The target is an ABC transporter ATPase from Fluviicola.

Target sequence: MIPFEELPDNARLWSYQSDRKLTATEKSWIEEILPPFLAEWAAHGAKLNAYGAVLGDYHVVLAVNEDQANASGCSIDSSVRFIKQLEKELNVSFFNRLKMLVDNGQDVFFTSYSELDQLPPDTLVYNNMVMSVGEWKNSWKVPVSSLLNNH

Starting minibinder sequence: GREEILQVVRKLYRQFAKVDDGIKALERDGLDLAVVEELEEKLKATEEDAEKAIKRYGALEPEDFDQVEETLEDLREQVAEKRREVEGEQ

Modelled complex:
Amino acid sequence: MIPFEELPDNARLWSYQSDRKLTATEKSWIEEILPPFLAEWAAHGAKLNAYGAVLGDYHVVLAVNEDQANASGCSIDSSVRFIKQLEKELNVSFFNRLKMLVDNGQDVFFTSYSELDQLPPDTLVYNNMVMSVGEWKNSWKVPVSSLLNNH
Amino acid sequence: GREEILQVVRKLYRQFAKVDDGIKALERDGLDLAVVEELEEKLKATEEDAEKAIKRYGALEPEDFDQVEETLEDLREQVAEKRREVEGEQ
Repeated sequence: MIPFEELPDNARLWSYQSDRKLTATEKSWIEEILPPFLAEWAAHGAKLNAYGAVLGDYHVVLAVNEDQANASGCSIDSSVRFIKQLEKELNVSFFNRLKMLVDNGQDVFFTSYSELDQLPPDTLVYNNMVMSVGEWKNSWKVPVSSLLNNH
Repeated sequence: GREEILQVVRKLYRQFAKVDDGIKALERDGLDLAVVEELEEKLKATEEDAEKAIKRYGALEPEDFDQVEETLEDLREQVAEKRREVEGEQ
């Protein structure tokens, strides 16, 4: 696994958000199966450098350096298959974009996408549509106002 | 650009969320034909918007629009189930 800080900003990244809080046991299990997956993913075509981590209680972040190959379709399929395995084993969804995770500085909680415009505009929302390391560094947790009025 | 496309995707998810809220209201409060009919109308309008967006942007942002298609199909199935349930009610 490549260290995150060695990935370039244009490296492809996926932020997968669970639809419930993961338990410590579940996080430990994910952390146990990540290294074999990353090794196989990184060995695909011998041109990929891969990163993966469980971040907090809701997120699995995967990233690959795609500068060297046409690996995007293969990388997408592999990341989705891995996450689908997690969903099956844990009975959780990582693909429910209708549940928004927000952070008001005191609590982290779910709200519906339809209710985002009712929150204080400085409430932070996890943006799981980020696609690169650069976007993640700049836009993974953003004020809700920036998602609604980003022009 | 990518930002324009993401705003379209976010708009679709706000529309999907309104359909989902209605499905949850039926589960919580009981079946209501008028609500089911309203959800079918909202879903049809959202399907039309999603189809246009997929045609225009789907190849440019395939992961986001694959997810849009999956969410749409899931909501279609849920609304269809609510229609069947309300028609089976005495």

All structures and binding changes described here are computed predictions, not experimental observations.

## Trial 1: D20I and D64V

D20I replaces a helix 1 aspartate that rests against target L98, and D64V replaces a helix 3 aspartate that forms a salt bridge with target R97. Under this variant, interaction with the target is predicted to be strongly disfavoured. The binder cannot be placed reliably, so there are no new contacts to interpret. Losing two negative charges near R97 may contribute, but the edits cannot be separated. The starting design remains the baseline.

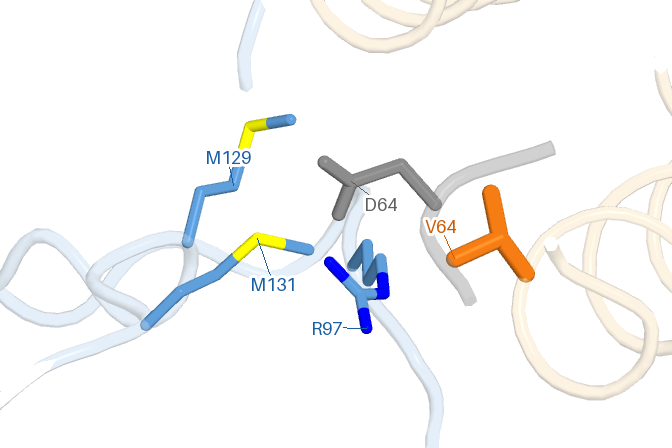
D64V with target R97, M129 and M131, showing the old side chain in gray, the new one in orange and target residues in blue. Only one of the repeated predictions is pictured each time, with dashes for its possible hydrogen bonds; the text counts only contacts that most of the models share.

## Trial 2: R10Y and R14I

R10Y and R14I replace two helix 1 arginines. Both lie against target Y113, and R10 also meets target M129. The variant's predicted grip tightens. Y10 hydrogen-bonds to target N127 and contacts M100, Y113, M129 and L147, while I14 only grazes the target. Elsewhere, binder Q7, Y13 and D21 gain contacts, but E63 loses a hydrogen bond and D64 its salt bridge. This largely nonpolar patch may prefer less positive charge, though neither edit can be credited alone. Both enter the baseline.

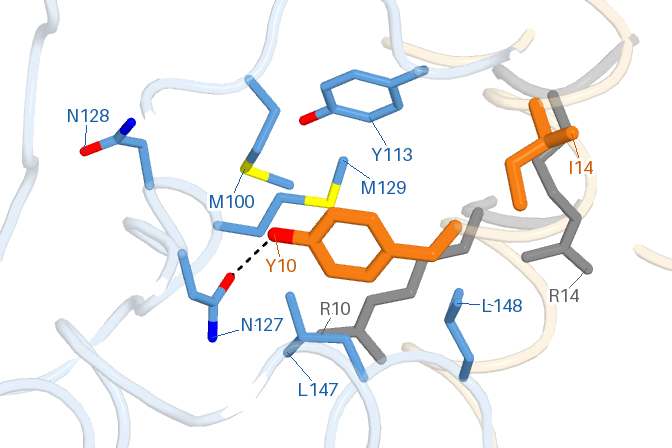
R10Y and R14I with target Y113, N127, M129, L147 and their neighbours.

## Trial 3: K24E

K24E reverses the charge of a helix 1 residue with no lasting target contact. According to the prediction, it makes the binder better at holding the target. E24 forms a salt bridge with K99 on a target strand, so the gain probably comes from putting an opposite charge where a like one stood. Binder I14 and T71 also settle against target Y113 and L98, respectively. The edit is kept.

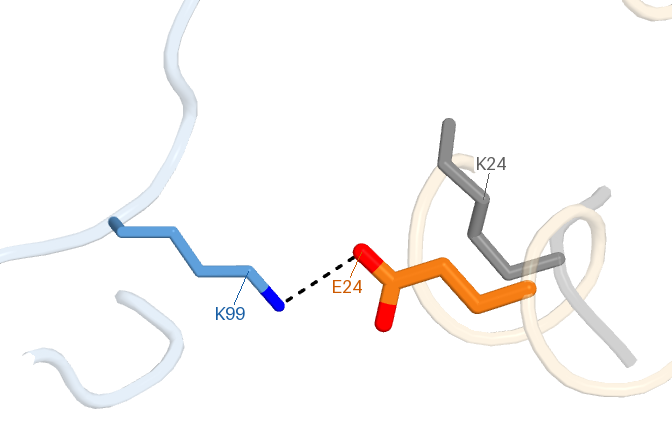
K24E with target K99.

## Trial 4: K18R

K18R changes a helix 1 lysine that only brushes target S114. Under this variant, interaction with the target is expected to be essentially unaffected. R18 makes the same marginal contact with the same charge, which likely leaves little to gain or lose. The baseline keeps K18.

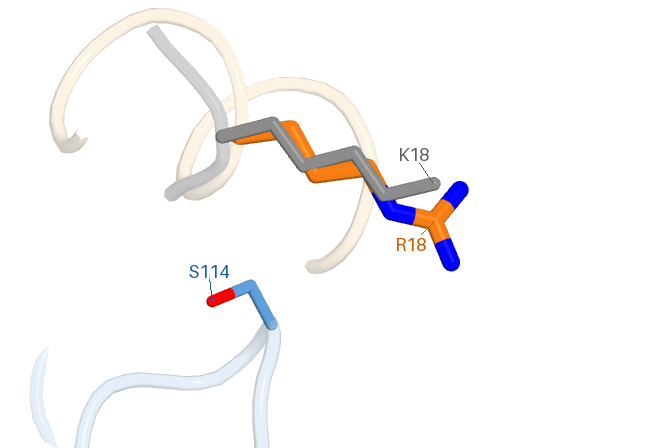
K18R with target S114.

## Trial 5: Y10R and D21E

On helix 1, Y10R removes the tyrosine that hydrogen-bonds to target N127 and lies against M129 and L147. D21E lengthens the aspartate that hydrogen-bonds to target S112 and S114. The modelled grip loosens sharply. R10 retains only the M129 contact, E21 still reaches both serines, and binder R2, Q7 and A17 each lose a contact. The longer acid may keep its hydrogen bonds only by displacing the helix, but this trial does not separate the edits. Neither is kept.

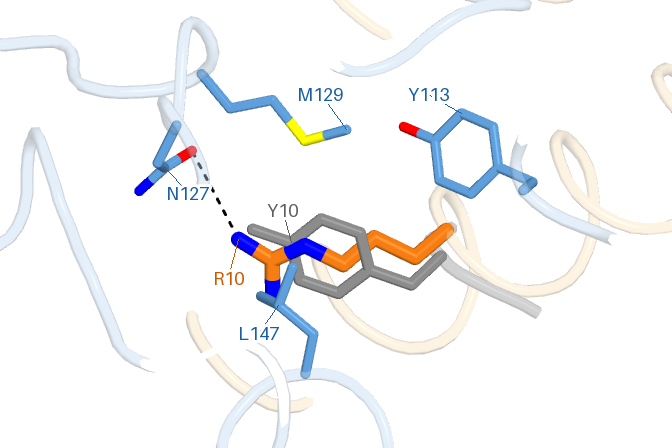
Y10R with target Y113, N127, M129 and L147.

## Trial 6: I14L and D64L

I14L alters a helix 1 residue that sits against target Y113, and D64L alters a helix 3 residue that now only skims target M129 and M131. According to the prediction, the pair makes the binder worse at holding the target. Both leucines make only glancing contacts, and binder Q7 leaves target N149. Leucine's different branching may fit less well beside Y113, although either edit could be responsible. The baseline is unchanged.

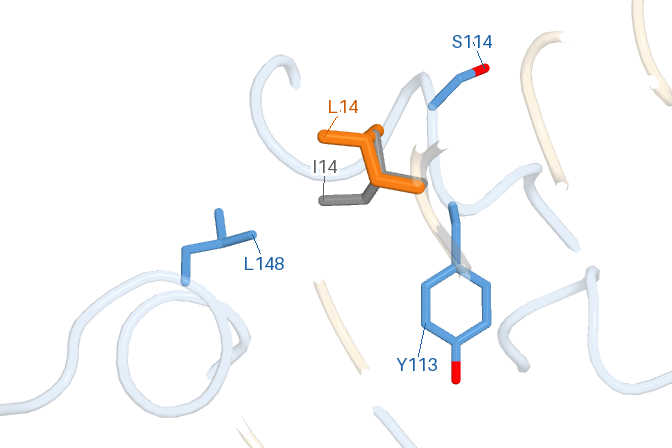
I14L with target Y113, S114 and L148.

## Trial 7: Y10R and D64L

Y10R again removes the tyrosine touching target N127, M129 and L147, this time paired with D64L at the fringe of target M129 and M131. Under this variant, interaction with the target is predicted to be favoured. R10 lies against M129 and L147 without the N127 hydrogen bond, L64 has no stable partner, and binder Q7 loses target N149. These contacts do not explain the gain. Both edits join the baseline, and their success together suggests that D21E and I14L were the liabilities in trials 5 and 6.

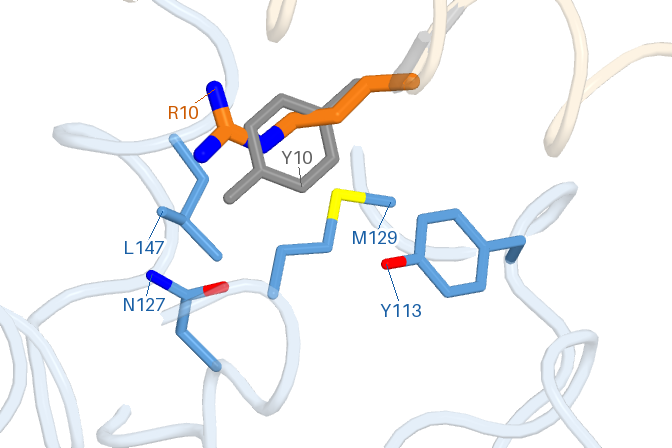
Y10R with target Y113, N127, M129 and L147.

## Trial 8: R10K

R10K keeps the charge of the helix 1 residue lying against target M129 and L147. The variant's computed grip loosens. K10 retains both contacts and adds a hydrogen bond to the L147 backbone, but binder L6 loses M129. Side-chain shape may matter more than charge here, with the slender lysine supporting the surrounding packing less well. R10 stays.

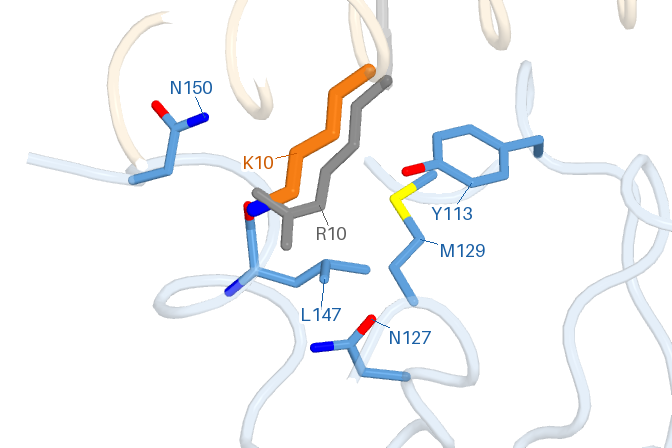
R10K with target Y113, N127, M129, L147 and N150.

## Trial 9: R2A

R2A truncates an arginine at the start of helix 1 that hydrogen-bonds to the target's M129 backbone, rests on M131 and forms a salt bridge with E135. According to the prediction, it makes the binder far worse at holding the target. A2 keeps none of these contacts, and binder L6 and L75 lose theirs with target M129 and L98, respectively. Arginine's reach and charge appear to anchor this end of the helix. The baseline keeps R2.

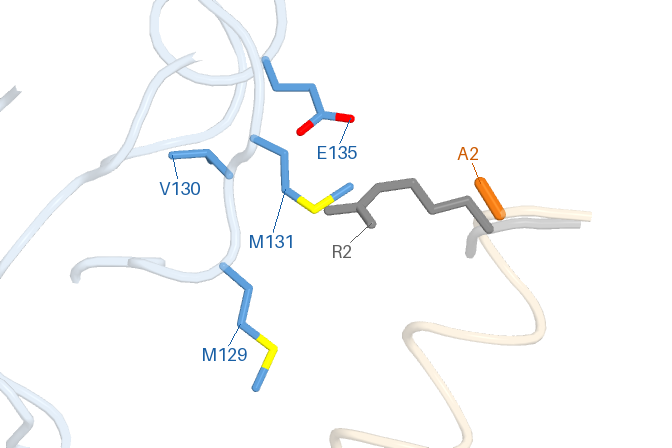
R2A with target M129, V130, M131 and E135.

## Trial 10: I14H and A17N

I14H and A17N put polar side chains at two helix 1 positions that touch target Y113, with A17 also meeting target S114. Under this variant, interaction with the target is expected to be heavily disfavoured. No dependable bound arrangement emerges. The close approach to this target loop may leave little room for larger, polar groups, though the blame cannot be divided. Neither edit is kept.

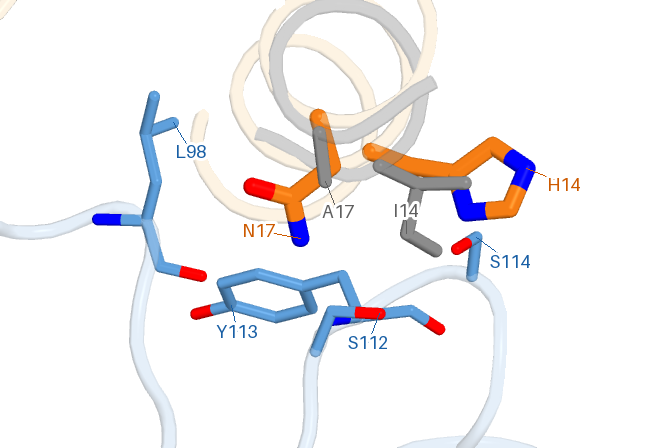
I14H and A17N with target L98, S112, Y113 and S114.

## Trial 11: R10L

R10L removes the charge from the helix 1 residue beside target M129 and L147. The predicted grip neither tightens nor loosens appreciably. L10 contacts target Y113, L147 and L148, while M129 loses touch with binder positions 9, 10 and 13. One set of nonpolar contacts seems to replace another, implying that a positive charge is not essential here. The baseline retains R10.

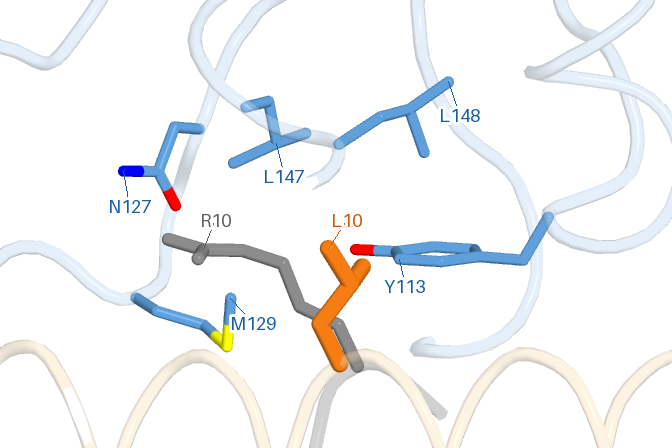
R10L with target Y113, N127, M129, L147 and L148.

## Trial 12: Y13Q

Y13Q removes a ring in the middle of helix 1 that nestles among the target's loop residues R97, L98, Y113 and M129. According to the prediction, it leaves the binder worse at holding the target. Q13 reaches only Y113, and binder T71 and L75 both lose L98. Glutamine probably lacks the broad surface needed to span these loops. Y13 stays.

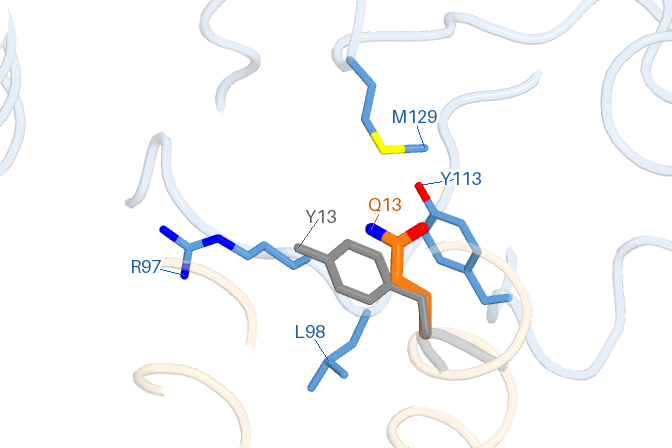
Y13Q with target R97, L98, Y113 and M129.

## Trial 13: F16A

F16A shrinks a helix 1 residue that leans on target L98. Under this variant, the computed interaction with the target is favoured. A16 still touches L98, and binder T71 gains a hydrogen bond to target R97. Removing the bulky ring may let this target loop sit more comfortably against helices 1 and 3. The edit enters the baseline.

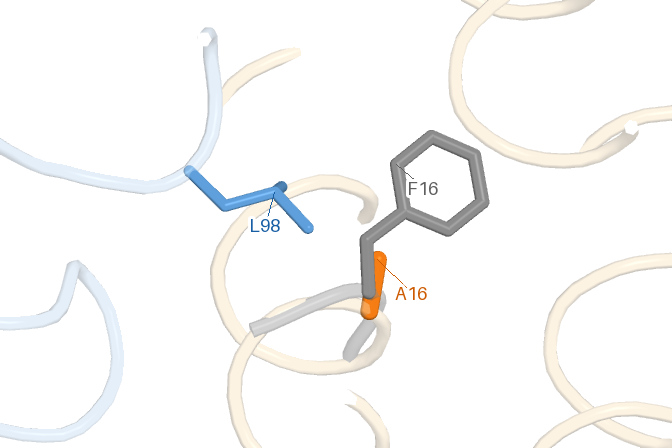
F16A with target L98.

## Trial 14: Y13F and I14L

Y13F removes the hydroxyl from the helix 1 ring touching target R97, L98, Y113 and M129, and I14L reshapes its neighbour on Y113. The modelled grip loosens greatly. F13 keeps the same partners, and L14 meets target Y113 and S114. Elsewhere, a few contacts form, but binder E70 loses a salt bridge with target R97, and binder Q7 loses a hydrogen bond to the target's L147 backbone. These indirect losses may account for the drop, which cannot be assigned to either edit alone. The baseline is unchanged.

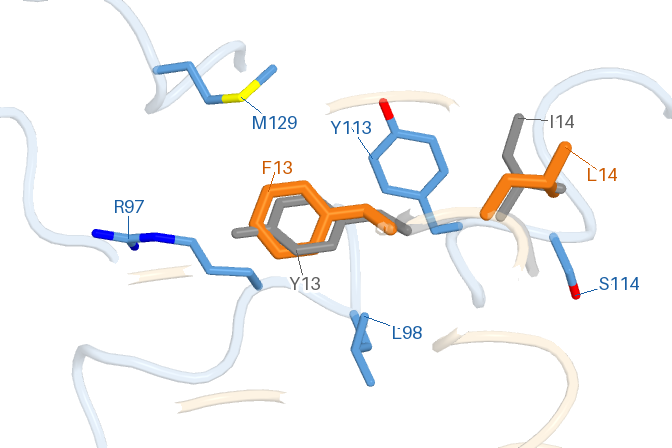
Y13F and I14L with target R97, L98, Y113, S114 and M129.

## Trial 15: T46I and T71A

T46I changes a helix 2 residue with no persistent target contact. T71A trims the helix 3 threonine that hydrogen-bonds to target R97 and touches L98. According to the prediction, the pair makes the binder little better or worse at holding the target. I46 remains unengaged, and A71 only brushes R97. The T71 contacts therefore seem dispensable, unless T46I offsets their loss. Neither edit is carried forward.

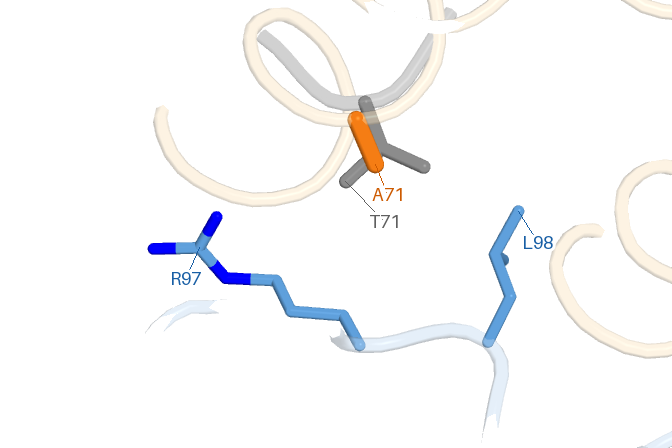
T71A with target R97 and L98.

## Final design

The best design is the baseline set in trial 13, predicted to bind far better than the start. It carries R14I, F16A, K24E and D64L, with position 10 back at arginine.

Final sequence: GREEILQVVRKLYIQAAKVDDGIEALERDGLDLAVVEELEEKLKATEEDAEKAIKRYGALEPELFDQVEETLEDLREQVAEKRREVEGEQ

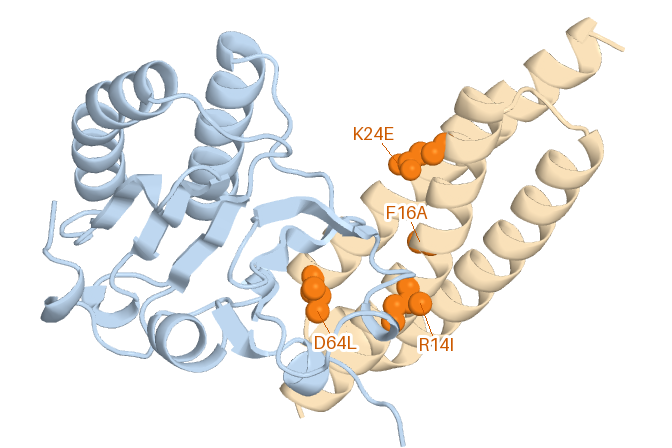
The whole final complex, with the target in pale blue, the binder in pale orange and side chains that differ from the start as orange spheres.

## What the target wants from a binder

The predictions favour an interface carried by helix 1, with complementary charges at its ends: R2 for target E135 and the M129 backbone, and E24 for target K99. Between them, they favour tyrosine at 13 to span the target's loops, isoleucine at 14 against target Y113, and small residues at 16 and 17. Aspartate at 21 suits target S112 and S114. Position 10 accepts arginine or leucine more readily than lysine.

Helix 3 adds modelled polar contacts, with binder E63 meeting target R12 and W14, and binder Q67 and E70 meeting target R97, although these positions are not varied. Position 64 need not be acidic, and T71 appears replaceable.

The predictions argue most directly against truncating R2 or removing the ring at 13. They also disfavour D20I with D64V, I14H with A17N, and the variants containing D21E, Y13F or I14L, but those warnings rest on paired edits.